The binding site on the flagellar secretion chaperone FliS posed a problem of mixed chemistry: its helices presented leucine, isoleucine and tryptophan side chains among asparagines, glutamines and glutamates. A binder had to cover the nonpolar surface without stranding the polar groups beside it. All structures and binding outcomes described here were predicted by computer, and none was measured.

The target sequence was: MVNAAYAVNAYTQTKVTTAYNPVDLIIMLYDGATDFLEKAATAIKMKEVVVKIKYIDKTMAIIEELLKALNFEVGGEIALNLQNLYLHMMRELVLANAKNDINKINHVISLLRNLREAWVQIRNQV

The starting antibody Fv was: VH: QVQLQQPGSELVRPGASVKLSCKASGYIFGVEPIHWVKQRPGQGLEWIGNILQILIHTNYNEKFKRKATLTVDTSSNTAYMELSSLTSEDSAVYFCTVLEEGYWGQGTSVTVSS VL: DVVMTQTPLSLPVSLGDQASISCRSSQSILDSDDNNSFHWYLQKPGQSPKLLIYKVSNRASGVPDRFSGSGSGTDFTLKISRVEAEDLGVYFCSQRLGSLTTFGGGTKLEIK

In silico complex, binder last:
Amino acid sequence: MVNAAYAVNAYTQTKVTTAYNPVDLIIMLYDGATDFLEKAATAIKMKEVVVKIKYIDKTMAIIEELLKALNFEVGGEIALNLQNLYLHMMRELVLANAKNDINKINHVISLLRNLREAWVQIRNQV
Amino acid sequence: QVQLQQPGSELVRPGASVKLSCKASGYIFGVEPIHWVKQRPGQGLEWIGNILQILIHTNYNEKFKRKATLTVDTSSNTAYMELSSLTSEDSAVYFCTVLEEGYWGQGTSVTVSS
Amino acid sequence: DVVMTQTPLSLPVSLGDQASISCRSSQSILDSDDNNSFHWYLQKPGQSPKLLIYKVSNRASGVPDRFSGSGSGTDFTLKISRVEAEDLGVYFCSQRLGSLTTFGGGTKLEIK
């Protein structure tokens, strides 16, 4: 079982130490994931295998926490949509890692950026 | 790669409603908003609103909040715009578009008979 | 609401001329979280609009390098260095600030 206790604590501390907004935490996770994937893409170009794996694994951990945080009772169709997208991202990253495929990394980055923008618009309306 | 299919025309009576469809192919996961745009004959483009399928989130031009209702059917990858209480001012071509990516439907010509 | 004022309304040209089209917003759109959400479209008669320039200055795929976009804050310009027949039509600017999008009124590029 992934040890969610540390990740949950990081969320709790972030909520206490920043002007809390759940949407802001989601945006920060997407930004962290995007940053890690940019580093993984660079590592592929530089043929630094250990660095590539490190940053893909960090991204996978973020996506796993986003998956675990989904509330299907309240979120309904939205939670299902997000689950399908996150599972797709994870499959693409597994393939990107195995094949050193920068195009698949950039695809996941584009999905994260689009989804980030959507959450920004929702944040501005609440 | 994204293709947006719209019916060519609709003829409707004043006071009625019409529901316009925009079927998307190559538009997976619904992470880009689908926008709706009005163009009257010989006129410019007027933004109606958008819908983001993945979060089922809508934004409206204030002018159209009481005129247009945007929905999506995730299972068929189809966006809808319902126009209510039709008048001759609603006679126009209506485009759906993934605006900032530059994918446009061919538009549906709505004619409200006077 | 952000108002996009596009000038000129009509721009008659001879083939080979340089053309310049302007859009002005009623408030700054480059100081927001939306960073450069300003785009240019071309609509030819009987067709849907097509994206020409995205994020102020980036040419869309297949757009010739005679098209260039520039601007910041409230003032944006599309330039065509040598007008060709295929460039004729109506040009629209668009902007997004937050969740709302607006279009300029359009500029018709036509032969003298």
């Amino acid at each position: 079982m992934v040890n969610a206790a540390y990740a949950v604590n990081a969320y709790t501390q972030t909520k206490v130490t920043t002007a809390y907004n759940p949407v802001d935490l989601i945006i920060m996770l997407y930004d962290g994931a995007t940053d890690f994937l940019e580093k993984a893409a660079t590592a592929i170009k530089m043929k630094e295998v250990v660095v590539k794996i490190k940053y893909i694994d960090k991204t996978m951990a973020i996506i796993e926490e986003l998956l675990k945080a989904l509330n299907f009772e309240v979120g309904g169709e939205i939670a299902l949509n997000l689950q399908n997208l996150y599972l797709h991202m994870m499959r693409e990253l597994v393939l990107a890692n195995a094949k050193n495929d920068i195009n698949k990394i950039n695809h996941v980055i584009s999905l994260l950026r689009n989804l980030r923008e959507a959450w920004v618009q929702i944040r501005n309306q609440v | 790669q994204v293709q947006l299919q719209q019916p060519g025309s609709e003829l409707v009576r004043p006071g009625a409603s019409v529901k316009l469809s925009c079927k998307a192919s190559g538009y997976i996961f619904g992470v880009e908003p689908i926008h709706w745009v009005k163009q009257r004959p010989g006129q410019g483009l007027e933004w109606i609103g958008n819908i983001l399928q993945i979060l089922i989130h809508t934004n409206y031009n204030e002018k159209f909040k009481r005129k247009a209702t945007l929905t999506v059917d995730t299972s068929s990858n189809t966006a809808y715009m319902e126009l209510s209480s039709l008048t001759s001012e609603d006679s126009a071509v209506y485009f759906c578009t993934v605006l900032e990516e530059g994918y446009w439907g061919q538009g549906t010509s709505v004619t409200v008979s006077s | 609401d952000v108002v996009m004022t596009q000038t000129p309304l009509s721009l008659p040209v001879s083939l080979g001329d340089q053309a310049s089209i302007s859009c002005r917003s009623s408030q700054s759109i480059l100081d927001s979280d939306d960073n450069n959400s300003f785009h240019w479209y071309l609509q030819k008669p009987g067709q849907s609009p097509k994206l020409l320039i995205y994020k102020v200055s980036n040419r869309a795929s297949g757009v010739p390098d005679r098209f260039s976009g520039s601007g910041s804050g409230t003032d944006f310009t599309l330039k065509i260095s040598r007008v060709e027949a295929e460039d004729l039509g109506v040009y629209f600017c668009s902007q997004r600030l937050g969740s709302l999008t607006t279009f300029g009124g359009g500029t018709k590029l036509e032969i003298k």

Residues were numbered sequentially along each chain, without an antibody numbering scheme. HC and LC mark the binder's heavy and light chains, and unprefixed residues belong to FliS. Each design was built on and compared with the reference, the best design up to that point. Initially, CDR-H1 lay against L85, H88, L111 and N114, while CDR-H2 ran from E77 and N81 across L82 and L115 to I122. LC R96 formed a salt bridge with E117.

The LC S99R edit in CDR-L3 was predicted to impair binding. The serine had only grazed Q121 and Q125, whereas the arginine packed against both. Neutral glutamines offered no countercharge, so the added contact may not have repaid the cost of confining a long, charged side chain.

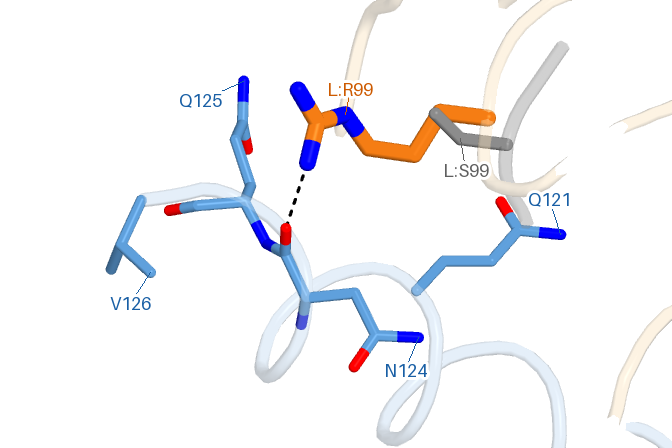
LC S99R is shown near Q121 and Q125, with the old side chain gray, the new one orange and target residues blue. These views use one predicted model apiece and draw its polar contacts as dashes; some don't hold up in repeat predictions, and the text doesn't count them.

With HC I54L in CDR-H2, predicted affinity was far lower. The isoleucine had rested against N81, L82, L85 and L115, with its backbone hydrogen-bonded to N81, but the leucine design could not be placed reliably. Because the two residues are isomers, shape was the likely cause, perhaps the loss of branching at the β-carbon.

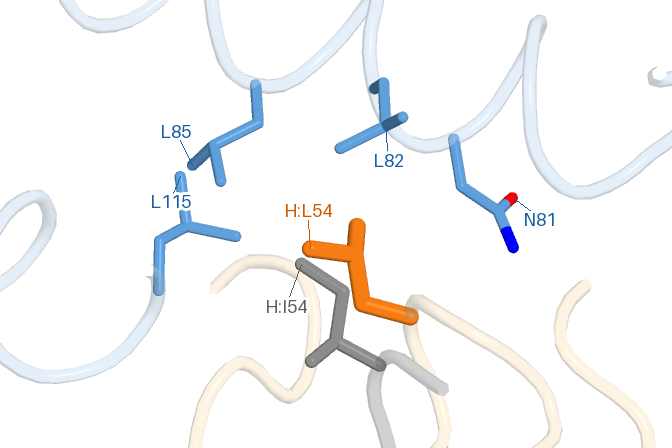
HC I54L is shown with N81, L82, L85 and L115.

HC F29V in CDR-H1 was predicted to impair binding severely. The phenylalanine had lain against N84, L85 and H88, and no dependable binding geometry emerged without it. Valine presumably lacked the reach and flat face to cover that patch.

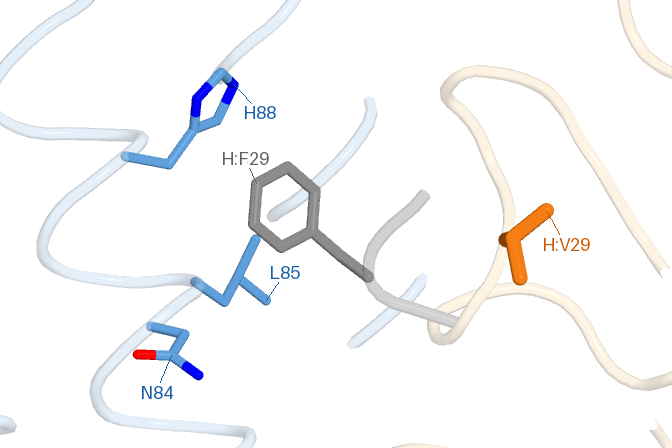
HC F29V, laid onto the earlier design's pose, is shown with N84, L85 and H88.

Combining HC F29L with HC V31M gave a much lower predicted affinity. The edits replaced both the ring beside H88 and the valine that touched L85, L111 and N114, and the modelled complex became uncertain. Retaining hydrophobic character was apparently insufficient, although the effects of the two edits could not be separated.

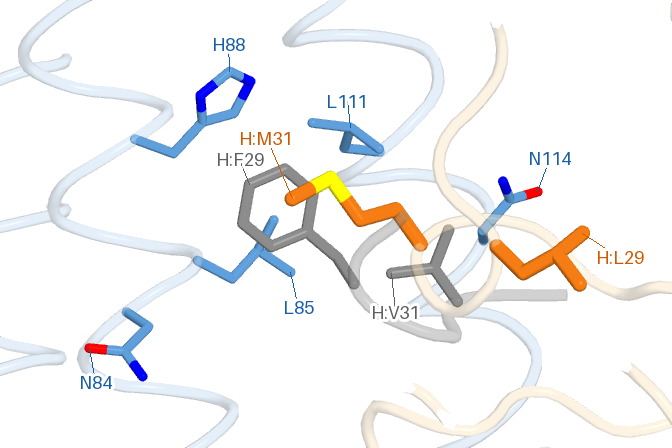
HC V31M and HC F29L are shown with N84, L85, H88, L111 and N114.

HC V31I alone was predicted to impair binding. Like valine, the isoleucine met L111 and N114, but it touched L115 in place of L85. This shift suggested that there was little room for even an extra methylene group.

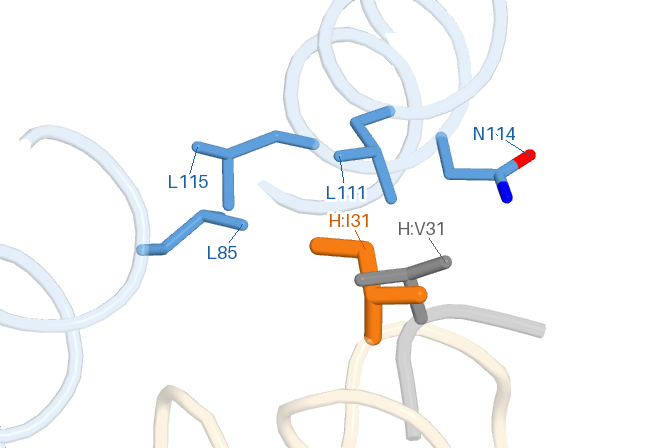
HC V31I is shown with L85, L111, N114 and L115.

Together, HC V31T, HC I54T and LC S99A were predicted to improve binding, and this design became the reference. HC T31, close to valine in size, kept L85 and L111, reached L115 and hydrogen-bonded to N114. HC T54 gave up L85 but preserved the backbone bond to N81 and the packing on N81, L82 and L115. LC A99 settled against Q121. Elsewhere, packing was lost between HC F29 and N84, HC E32 and N114, and HC L52 and A118. Threonine's β-branched shape and hydroxyl plausibly suited this border of leucines and asparagines, but no single edit could be credited.

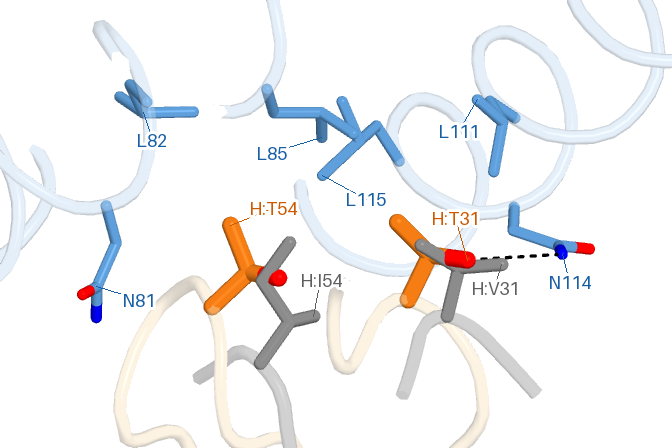
HC I54T and HC V31T are shown with N81, L82, L85, L111, N114 and L115.

HC H57F in CDR-H2 raised predicted affinity and was carried forward. In the reference, the histidine had packed only on I122, whereas the phenylalanine also covered A4, Q121 and Q125. The LC G98 backbone gained a hydrogen bond to Q121, while HC L55 lost contact with A118. The larger, less polar ring probably buried this surface more effectively.

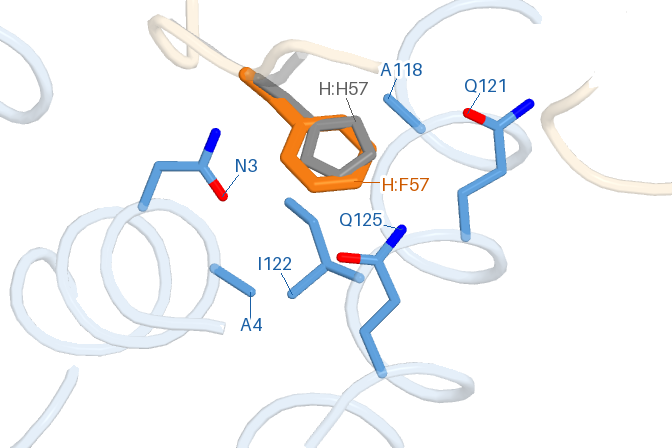
HC H57F is shown with N3, A4, A118, Q121, I122 and Q125.

HC L52V, in the same loop, was predicted to improve binding and entered the reference. The leucine had scarcely reached A118, yet the shorter valine packed against it. HC L55 also gained packing on L115, and the HC T58 backbone formed a hydrogen bond to N3. Removing bulk may have let the loop sit closer to the helices.

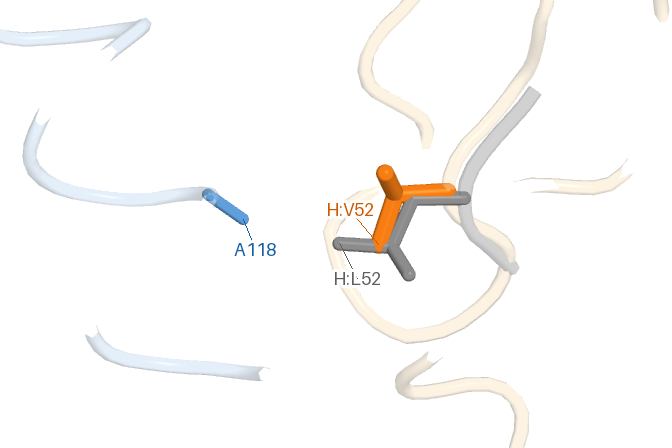
HC L52V is shown with A118.

For HC T31W paired with HC Q53E in CDR-H2, predicted affinity was far lower. The tryptophan retained L111 and bonded to N114 through its backbone, but lost the threonine's contacts with L85 and L115. The glutamate only brushed N81, to which the glutamine's backbone had been bonded, and HC F29 left H88. A new salt bridge between LC D33 and R116 did not compensate. Crowding by the indole would fit the earlier isoleucine result, though the added charge may also have contributed.

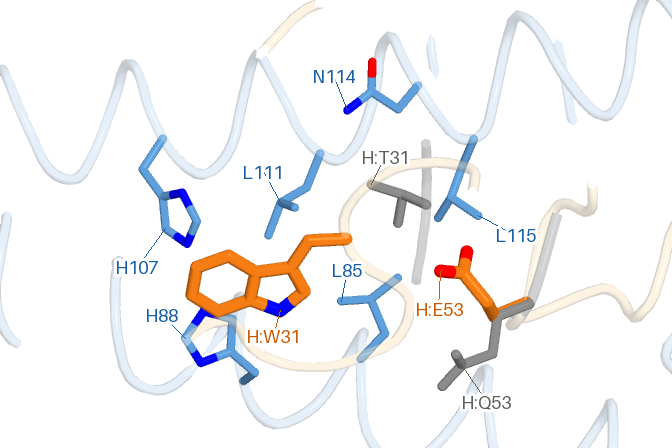
HC T31W and HC Q53E are shown with L85, H88, H107, L111, N114 and L115.

HC I56Y in CDR-H2 and LC R96Y in CDR-L3 were together predicted to impair binding greatly. HC Y56 kept the isoleucine's packing on E77 and I78 and added hydrogen bonds to E77 and N81. LC Y96, however, made only marginal contact with E117, and the salt bridge was gone. The contacts of HC F29 with H88, HC T31 with L85 and HC T58 with N3 also disappeared. Either the missing charge pair or a displacement by the larger HC residue could have been responsible.

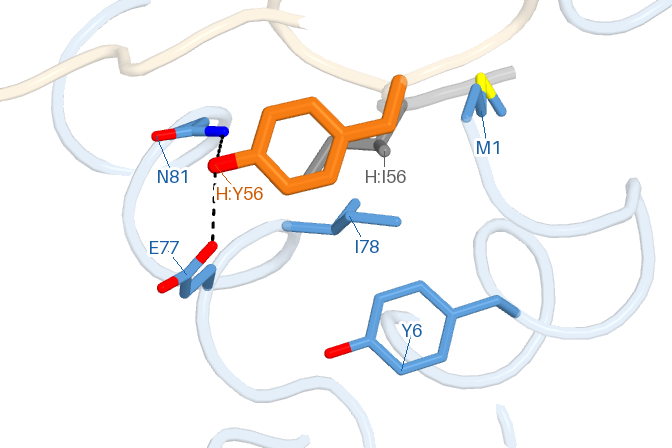
HC I56Y is shown with M1, Y6, E77, I78 and N81.

Predicted affinity fell sharply with HC F29P. In the reference, the phenylalanine spanned L85, H88, H107 and L111, of which proline retained only L111. HC T31 lost both L85 and its bond to N114, and framework residue HC T74 lost its bond to E77, although HC N59 gained one to Q121. Proline probably left the patch uncovered and may also have distorted the loop.

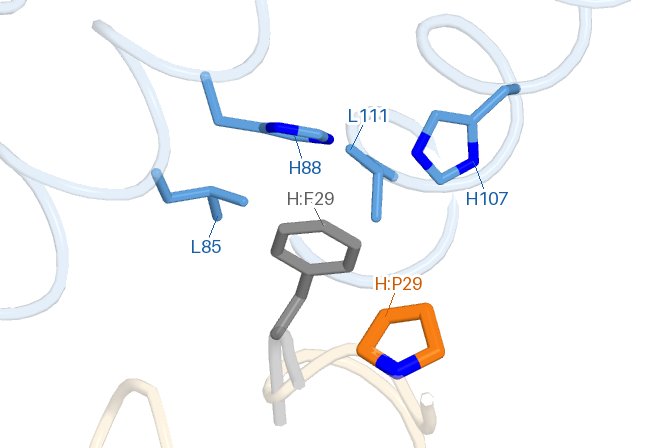
HC F29P is shown with L85, H88, H107 and L111.

A design carrying HC F29I, HC E32L and HC L55M had a far lower predicted affinity. It removed the CDR-H1 ring, the neighboring glutamate that hydrogen-bonded to N114, and the CDR-H2 leucine lying on L82, L115 and W119. No trustworthy complex was obtained. Since replacing HC F29 alone had already been damaging, the result said little about the other two positions.

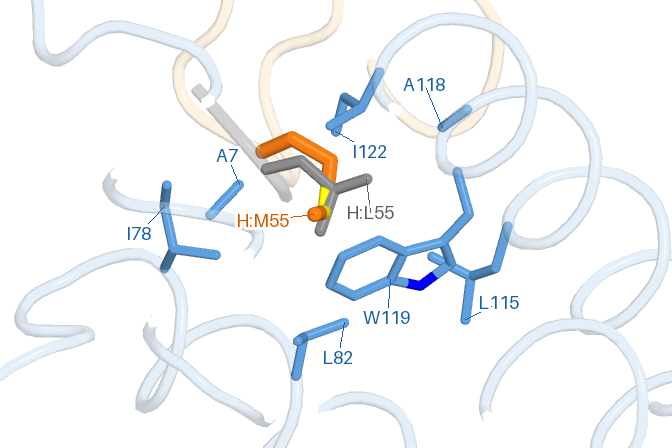
HC L55M is shown with A7, I78, L82, L115, A118, W119 and I122.

HC F29S, HC I56H and HC F57L were jointly predicted to impair binding. The serine made only a glancing contact with L111, while the histidine packed on E77 and I78 as isoleucine had. The leucine kept Q121 and I122 and gained A118, but abandoned N3, A4 and Q125. HC V52 lost A118 and HC T58 its backbone bond to N3, while new packing joined HC Y27 to H107, HC T31 to N114 and HC L55 to A118. Losing both aromatic rings was a plausible cause. The penalty was milder than in the other designs lacking HC F29, a difference the contacts did not clearly explain.

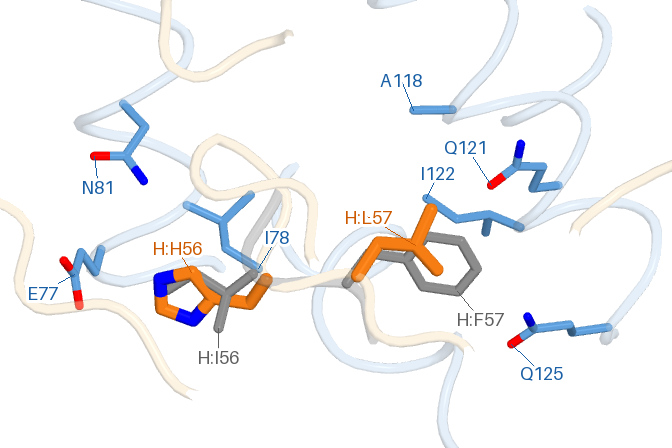
HC F57L and HC I56H are shown with E77, I78, N81, A118, Q121, I122 and Q125.

With HC I28Y in CDR-H1 and LC D34G in CDR-L1, predicted affinity was higher, and both edits were kept. Neither position touched FliS consistently before or after. HC Y27 gained packing on H107, while the hydrogen bonds from HC E32 to N114 and HC T74 to E77 were lost. An indirect effect on loop conformation was possible, but the contacts did not account for the gain.

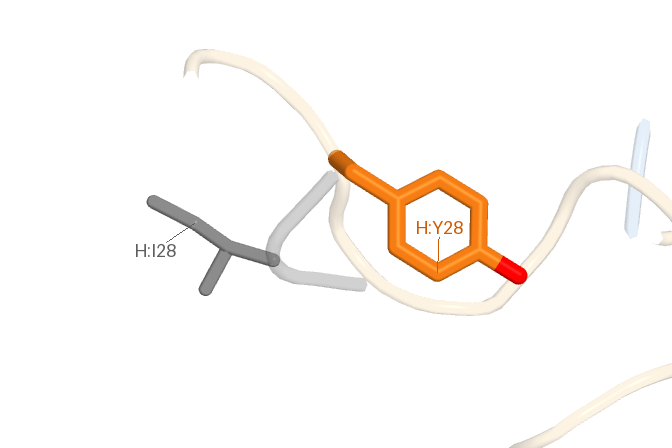
HC I28Y is shown with the old binder laid onto the new pose and no target residue close enough to be drawn.

That design was the best overall, with a well-defined modelled interface and a far higher predicted affinity than the starting Fv. It carried HC I28Y, V31T, L52V, I54T and H57F, together with LC D34G and S99A.

Its sequence was: VH: QVQLQQPGSELVRPGASVKLSCKASGYYFGTEPIHWVKQRPGQGLEWIGNIVQTLIFTNYNEKFKRKATLTVDTSSNTAYMELSSLTSEDSAVYFCTVLEEGYWGQGTSVTVSS VL: DVVMTQTPLSLPVSLGDQASISCRSSQSILDSDGNNSFHWYLQKPGQSPKLLIYKVSNRASGVPDRFSGSGSGTDFTLKISRVEAEDLGVYFCSQRLGALTTFGGGTKLEIK

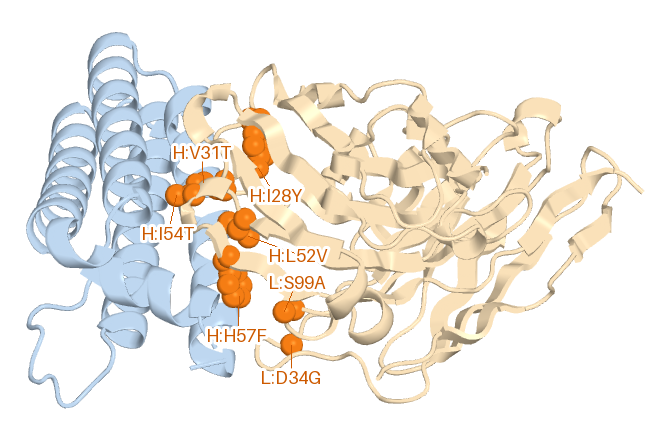
The final complex is shown with FliS pale blue, the binder pale orange and side chains that differ from the start as orange spheres.

Overall, the predictions favored a phenylalanine at each end of the site: HC F29 against H88, H107 and L111, and HC F57 against A4, Q121, I122 and Q125. Between them they favored compact, β-branched residues, with valine at HC 52 facing A118 and threonines, introduced only in combination, at HC 31 and 54 where the leucine patch met N114 and N81. The best design also retained nonpolar HC L55 on L82, L115 and W119, HC I56 beside I78, and LC R96 opposite E117, though none of these was tested alone. The predictions argued against replacing HC F29, enlarging HC 31, or placing leucine at HC 54 or arginine at LC 99. Side chains that fitted the available space appeared to matter more than added bulk or additional hydrogen bonds.